Target, a ferritin-like domain-containing protein from Pseudomonadota: MLSHQPLAVALAILHIEWMIQAHYTESVRDNQNLDPQFKSLLKHHWMEEAQHARLDTLMVEALAEGLSPREIAETVDEYFQIGEMLDQGLAKQVKYGADSFTKATERNLSEWEHKQFMAVQHQANRWTYLGSGMTHPNFLATIDQLASEQRERIEEVAPAFC

Starting binder, a 69-residue minibinder: SKKEEELKEALKIIIAVLILYQEALQRNIEAIRKSDEDEKIKKELINALRELDDALSYLRKVMKDIINQ

Structure prediction before any mutation:
Amino acid sequence: MLSHQPLAVALAILHIEWMIQAHYTESVRDNQNLDPQFKSLLKHHWMEEAQHARLDTLMVEALAEGLSPREIAETVDEYFQIGEMLDQGLAKQVKYGADSFTKATERNLSEWEHKQFMAVQHQANRWTYLGSGMTHPNFLATIDQLASEQRERIEEVAPAFC
Amino acid sequence: SKKEEELKEALKIIIAVLILYQEALQRNIEAIRKSDEDEKIKKELINALRELDDALSYLRKVMKDIINQ
């Protein structure tokens, strides 16, 4: 049985890259006021980064070559463990933000208000850094190519982060 | 544990990727600033790209804190 850490890391990187690409495209492509020449200029300055996600897709496919369905499932387990570690860090950072807000405003929140502030902020961060990548069509297409069961598994998990 | 250290090493690699994207964002912002486009449009787009850059900086901070635990 082989280590799956290189492939799990590659999946995490691909997730992050599609997350970034999605947010960039929303800012540039979805702006209906931009003329085509200006969009072309911006695309030119972003081209290497767009190619990076495509190249990493090929790397994922190469690393997955010859792996059994069980090995792919174990890789997705490790990808989820990276995500869980990040989610715990996001929750901790939200707590720091809530404490800083209380101090800056000199306002004492009730226990319920403090909990709601943290929950709302944590959920927003979950979408930004986890949900947006987990639900990205290109990411899911790559996972589906490896194993459709694992794409379905990620789709089942993703709502917690959206 | 060895597994925890391997996961932290994954975060270091991701941080390097974030830095590359942030450098590209800065080049994009500079290209917008120098362009002939309407100043209101330029400001809106620069602000959007800066918000993305800030989001990546926040993620890097979270990852650095995990690594240093």
């Amino acid at each position: 049985m082989l280590s799956h850490q290189p492939l799990a890391v590659a999946l995490a990187i691909l997730h992050i890259e599609w997350m970034i690409q999605a947010h960039y495209t929303e800012s540039v492509r979805d702006n209906q006021n931009l003329d085509p020449q200006f969009k072309s200029l911006l695309k030119h300055h972003w081209m290497e980064e767009a190619q990076h996600a495509r190249l990493d897709t090929l790397m994922v496919e190469a690393l997955a070559e010859g792996l059994s369905p069980r090995e792919i499932a174990e890789t997705v387990d490790e990808y989820f463990q990276i995500g869980e570690m990040l989610d715990q860090g996001l929750a901790k950072q939200v707590k720091y933000g809530a404490d800083s807000f209380t101090k800056a405003t000199e306002r004492n929140l009730s226990e319920w208000e403090h909990k709601q502030f943290m929950a709302v902020q944590h959920q927003a961060n979950r979408w930004t850094y986890l949900g947006s990548g987990m639900t990205h069509p290109n990411f899911l297409a790559t996972i589906d190519q490896l194993a459709s069961e694992q794409r379905e598994r990620i789709e089942e998990v993703a709502p917690a982060f959206c | 544990s060895k597994k925890e250290e391997e996961l932290k090493e994954a975060l270091k690699i991701i941080i390097a990727v974030l830095i590359l994207y942030q450098e590209a964002l800065q080049r994009n912002i500079e290209a917008i600033r120098k362009s002939d486009e309407d100043e209101k449009i330029k400001k809106e787009l620069i602000n959007a790209l800066r918000e993305l850059d800030d989001a990546l900086s926040y993620l890097r901070k979270v990852m650095k804190d995990i690594i240093n635990q």

The binder's two helices lay against a largely helical site. The target offered nonpolar side chains such as Ile20, Phe38, Ile82, Met85 and Leu86, the tyrosines Tyr24 and Tyr129, and acidic residues including Glu17, Glu49 and Asp56. All structures and binding effects here were computed from predicted interfaces, not measured. Each round mutated the parent, the best design up to that point.

## Round 1

With V17R/I41T, the binder's predicted hold on the target was essentially unchanged. In the first helix, binder position 17 traded a nonpolar contact with target Ile13 for salt bridges to Glu17 and Asp56. Position 41, in the second helix, stayed at the fringe. The parent was kept.

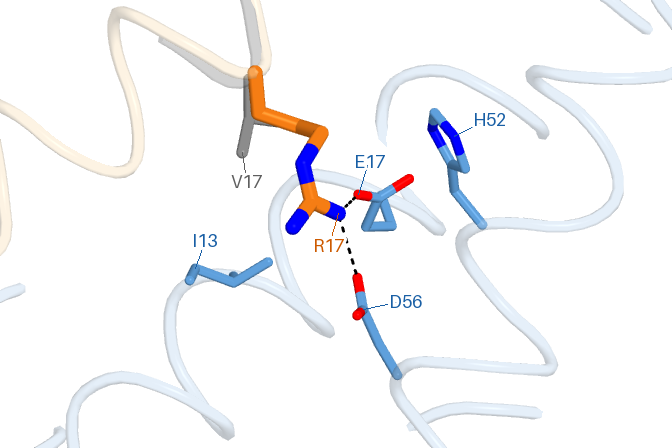
V17R beside target Ile13, Glu17, His52 and Asp56, with the old side chain gray, the new one orange and target residues blue. Each close-up shows one of several predicted models, with close polar atoms joined by dashes; a bond that most other predictions lack is treated as absent in the text.

## Round 2

The binder was changed by A24L/A55D, with no net effect on predicted binding. Binder Leu24 touched target Glu49 but lost the alanine's contact with Trp46. Binder Asp55 simply retained the packing and backbone hydrogen bond with target Tyr129. Neither mutation was adopted.

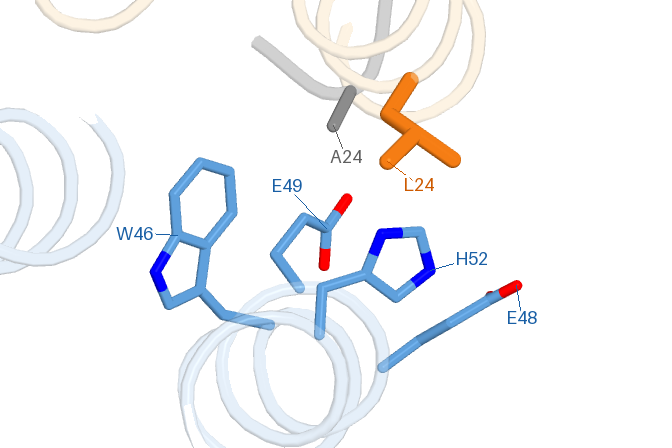
A24L near target Trp46, Glu48, Glu49 and His52.

## Round 3

Introducing I13L/L52I kept predicted affinity about level, so the parent stayed. Binder Leu13 met target Val9 as the isoleucine had. Binder Ile52 remained against target Tyr24 while exchanging His23 for Ile20 and Trp46. Both swaps preserved size and nonpolar character.

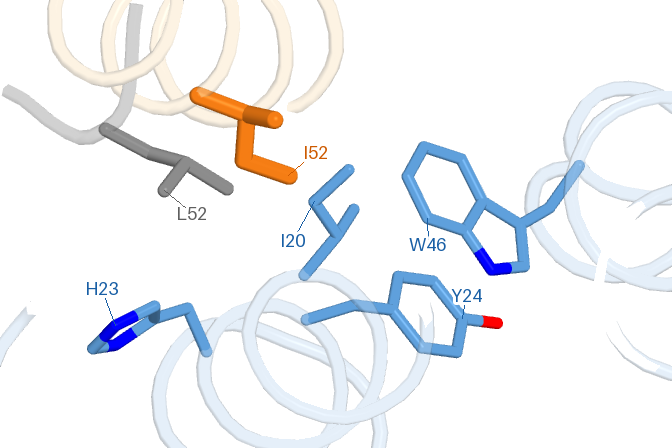
L52I among target Ile20, His23, Tyr24 and Trp46.

## Round 4

With Y21K/A55H, the predicted hold tightened, and this design became the parent. Binder Tyr21 had hydrogen-bonded to target Glu17 and lain against Ile20, Trp46 and Glu49. The lysine instead formed salt bridges with Glu17 and Asp56, a natural match for that acidic patch. Binder His55 extended the alanine's packing from target Tyr129 to Thr128 and hydrogen-bonded to the tyrosine. Either mutation could have contributed, although similar salt bridges from position 17 had brought no net gain in round 1.

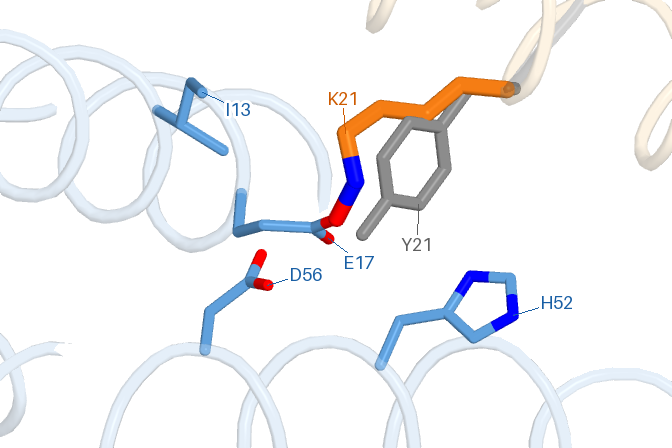
Y21K with target Ile13, Glu17, His52 and Asp56, the old binder laid onto the new pose.

## Round 5

The mutations E44R/E51L had no net effect on modelled binding and were left behind. In the second helix, binder Arg44 made fuller contact with target Phe38, while Leu51 gave up the glutamate's hydrogen bond to target Ser27. These changes may have cancelled, or both may have mattered little.

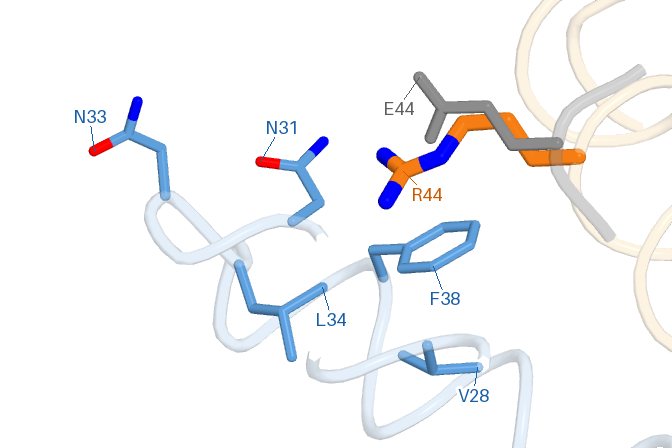
E44R near target Val28, Asn31, Leu34 and Phe38.

## Round 6

Introducing K3Q/A48L left predicted affinity much the same. Binder Gln3 replaced packing against target Gln81 with hydrogen bonds to it and to the Met1 backbone. Binder Leu48 reached beyond target Tyr24 to Val28 and Leu42, but neighboring Leu49 lost its own contact with that tyrosine. The parent stood.

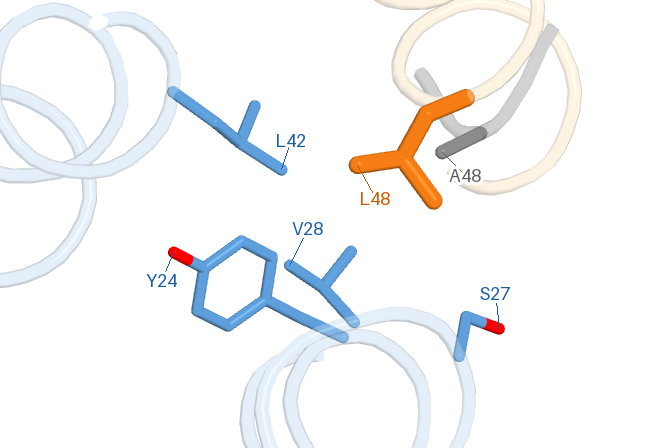
A48L facing target Tyr24, Ser27, Val28 and Leu42.

## Round 7

With L11R/K61Q, the predicted hold loosened sharply, and the pair was dropped. Binder Arg11 still touched target Met85, but brought a charge to a nonpolar patch, a plausible cost. Binder Gln61 only grazed target Gln93, where the lysine had rested. Binder Lys21 also switched a salt bridge from target Asp56 to Glu49.

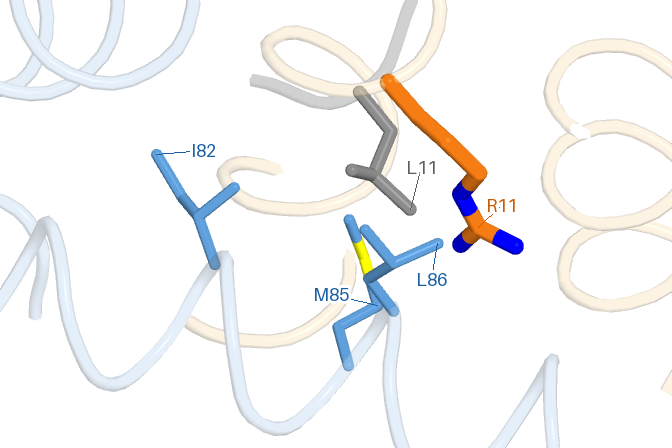
L11R against target Ile82, Met85 and Leu86.

## Round 8

The binder was changed by K8I/H55Q, which severely impaired predicted binding. Binder position 8 went from brushing target Met85 to having no stable partner. The pose shifted, with binder Gln55 hydrogen-bonding to target Glu48 in place of the histidine's contacts with Thr128 and Tyr129. Binder Lys21 lost target Asp56 too. The histidine may have helped set the pose, though its role was not isolated. The parent was retained.

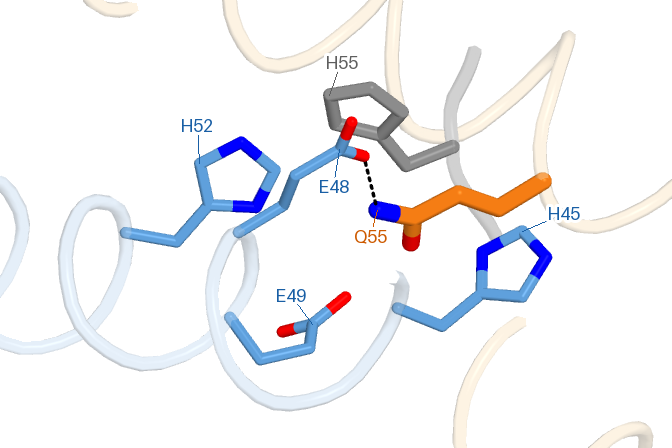
H55Q with target His45, Glu48, Glu49 and His52, the old binder laid onto the new pose.

## Round 9

Introducing L11K/I41E greatly lowered predicted affinity, and the design was discarded. Binder Lys11 again put a charge against target Met85. Binder Glu41 kept the isoleucine's contact with target Phe38 but sat near Asp35, where like charges would repel. Either mismatch could have hurt, and the bridge from binder Lys21 to target Asp56 again disappeared.

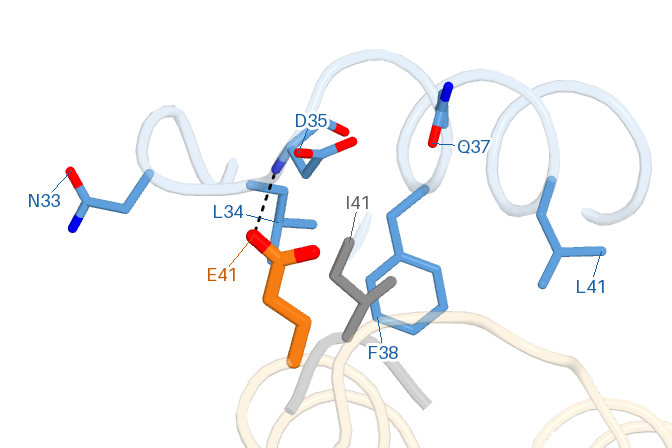
I41E near target Leu34, Asp35, Phe38 and Leu41.

## Round 10

With K3R/N28R, the predicted hold tightened, giving a new parent. Binder Lys3 had leaned on target Gln81, whereas the arginine hydrogen-bonded to it and touched Leu2. Further along the first helix, binder Asn28 had made only glancing contacts. Arg28 lay along target His45, hydrogen-bonded to its backbone and formed a salt bridge with Glu49. Arginine's reach and charge plausibly suited this acidic surface, but the two mutations were not tested separately.

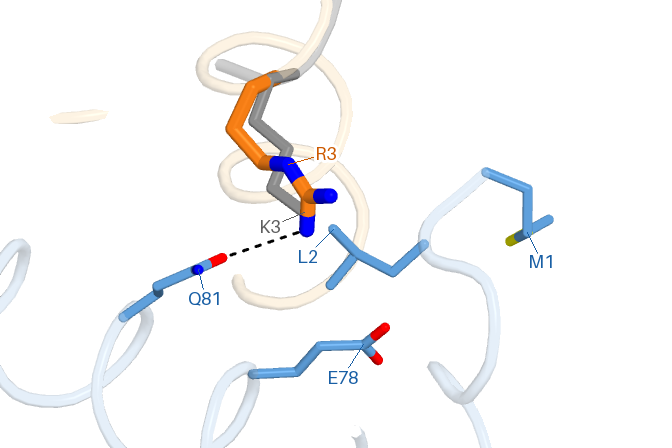
K3R beside target Met1, Leu2, Glu78 and Gln81.

## Round 11

The mutations E37Q/V62Q brought a large impairment in modelled binding and were not kept. In the binder's loop, Gln37 touched target Leu41 just as the glutamate had. Binder Val62 had nestled against target Gly89, Leu90 and Gln93, which the longer, polar glutamine merely skimmed. Binder Leu7 and Leu11 also lost contact with target Ile82 and Met85, respectively, suggesting that nonpolar packing at this end had been disturbed.

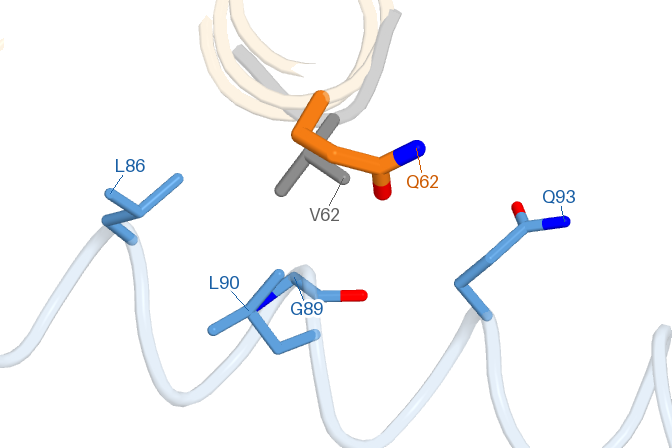
V62Q facing target Leu86, Gly89, Leu90 and Gln93.

## Round 12

Introducing E6Q/L52I lowered predicted affinity, so the parent stayed. Binder Gln6 lost the glutamate's contact with target Met1 but hydrogen-bonded to the Leu2 backbone. Binder Ile52 kept target Ile20 and Tyr24 and lost His23. Binder Ala48 and Leu49 came away from target Tyr24, and the Lys21 bridge to target Asp56 broke. Since L52I had been tolerated in round 3, the cost may have depended on the surrounding mutations.

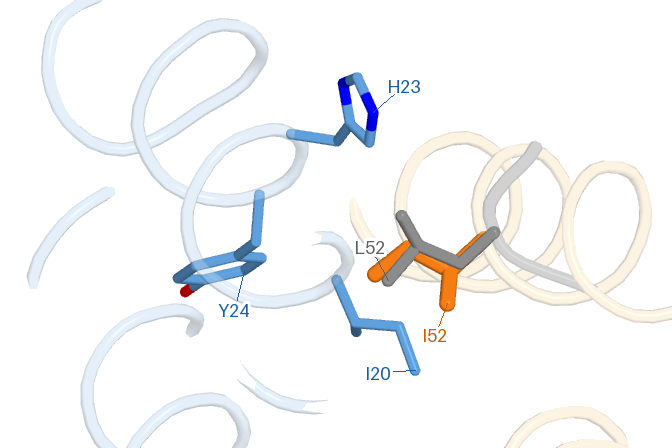
L52I beside target Ile20, His23 and Tyr24.

## Round 13

With K21H/A48Y, the predicted hold loosened greatly, and the pair was set aside. Binder His21, shorter than lysine and mostly uncharged, hydrogen-bonded to target Glu17 but lost the salt bridges. Binder Tyr48 added target Leu42 to the alanine's contact with Tyr24, while binder Leu49, Glu51 and Leu52 shed contacts nearby. Lost charge pairing and crowding were both plausible causes.

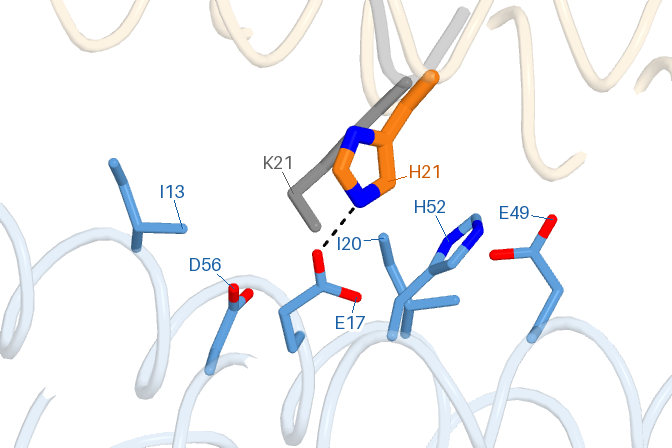
K21H near target Glu17, Glu49, His52 and Asp56.

## Round 14

The binder was changed by E6Q/Y58N, with little consequence for predicted binding. Binder Gln6 only brushed target Met1. Binder Tyr58 had lain against target Gln93 and Tyr129 and hydrogen-bonded to Asn125. The asparagine hydrogen-bonded to Gln93 and Tyr129 instead, perhaps compensating for the missing ring. Binder His55 lost its hydrogen bond to target Tyr129 without evident cost. The parent was kept.

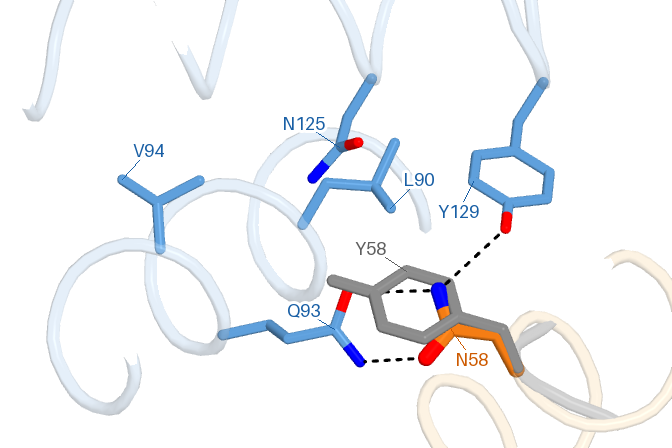
Y58N among target Leu90, Gln93, Asn125 and Tyr129.

## Round 15

Introducing E6Q/L18I maintained predicted affinity without displacing the parent. Binder position 6 exchanged packing against target Met1 and Leu2 for a backbone hydrogen bond with Gln5. Binder Ile18 preserved the leucine's nonpolar contact with target Ile16.

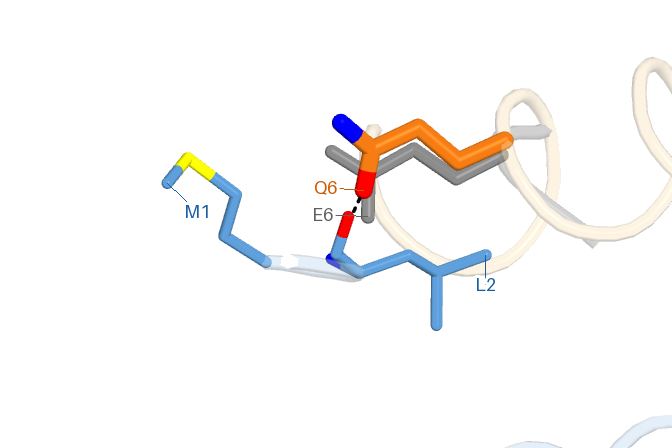
E6Q near target Met1 and Leu2.

## Round 16

With E6Q/I41V, the predicted hold was about the same, and the parent remained. Binder Gln6 sat only loosely by target Leu2. The smaller Val41 gave up target Gln37 and Leu41 but kept Phe38. The repeated tolerance of E6Q argued against it being the sole cause of the loss in round 12.

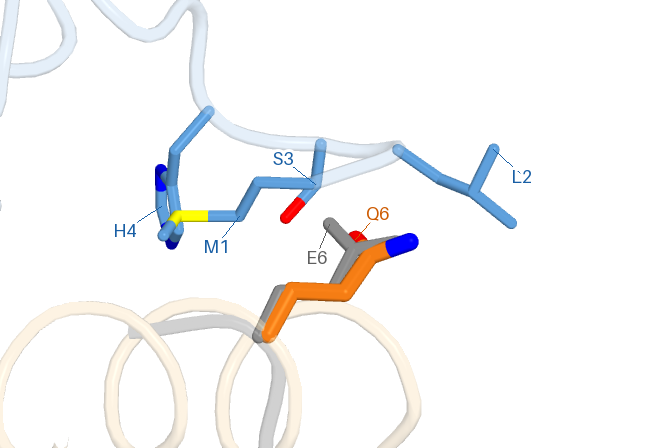
E6Q alongside target Met1, Leu2, Ser3 and His4.

## Round 17

The mutations L11I/L18V had no net effect on modelled binding and were not adopted. Binder Ile11 kept target Met85 but lost Leu86, and binder Val18 drew back from target Ile16. Set beside rounds 7 and 9, this suggested that nonpolar character mattered more than exact shape at position 11.

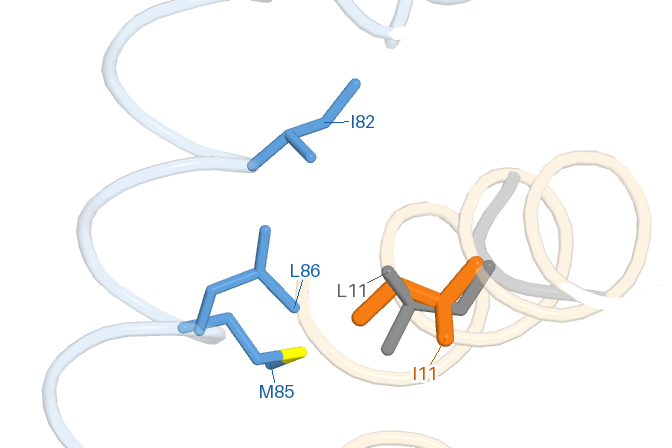
L11I against target Ile82, Met85 and Leu86.

## Round 18

Introducing I14V/L52S left predicted affinity about level, so the parent was retained. Binder Val14 settled against target Val9 and Ile13, where the isoleucine had made only light contacts. Binder Ser52 lost most of the leucine's packing with target Ile20, His23 and Tyr24, although binder His55 now reached Ile20. The contacts did not readily explain why serine was tolerated here when the design with isoleucine in round 12 was not.

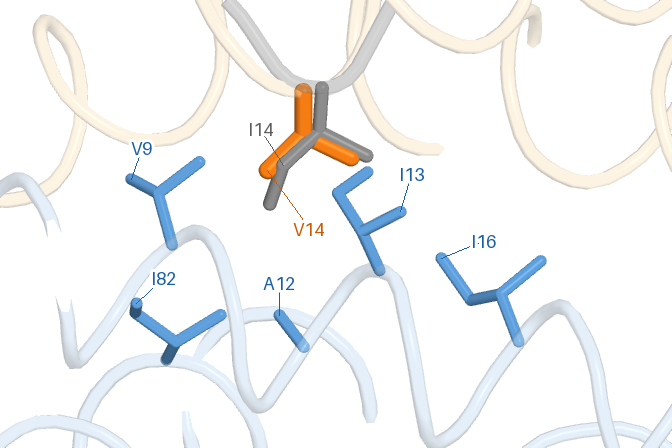
I14V near target Val9, Ala12, Ile13, Ile16 and Ile82.

## The best design

The round 10 design, carrying K3R/Y21K/N28R/A55H, was the best overall. It was predicted to bind better than the starting binder, with a confidently modelled interface.

Final sequence: SKREEELKEALKIIIAVLILKQEALQRRIEAIRKSDEDEKIKKELINALRELDDHLSYLRKVMKDIINQ

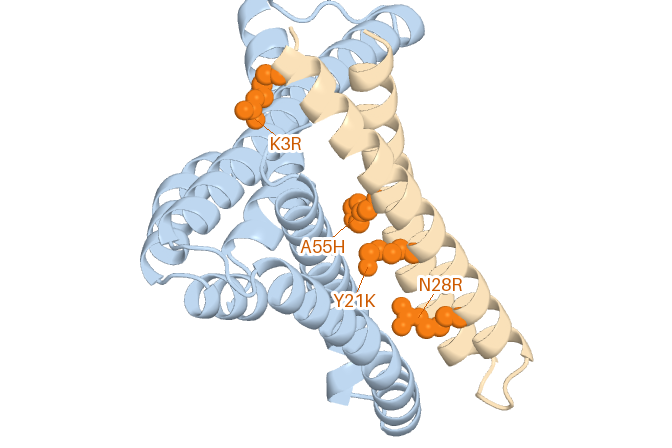
The final complex, with the target pale blue, the binder pale orange and side chains that differ from the start shown as orange spheres.

## What the target wants

The predictions favored long, positively charged binder side chains facing the target's acids: Lys21 toward Glu17 and Asp56, and Arg28 toward Glu49. The bridge to Asp56 was lost in most designs predicted to bind worse. The best design also placed His55 against target Thr128 and Tyr129, and Arg3 by target Gln81. These four mutations arrived in pairs, so their individual shares remained unknown.

The predictions also favored keeping binder positions 7, 11, 62 and 66 nonpolar over the target surface formed by Ile82, Met85, Leu86, Gly89 and Leu90. Binder Leu52, Leu56 and Leu59 covered the stretch around target Ile16, Ile20 and Tyr24, though position 52 accepted serine. Positions 6, 13, 14, 18 and 58 also tolerated substitution.

The changes to avoid, each seen only alongside a second mutation, were a positive charge at binder position 11, glutamate at 41 near target Asp35, histidine at 21, tyrosine at 48, and glutamine at 55 or 62. Additional contacts alone did not reliably improve predicted binding.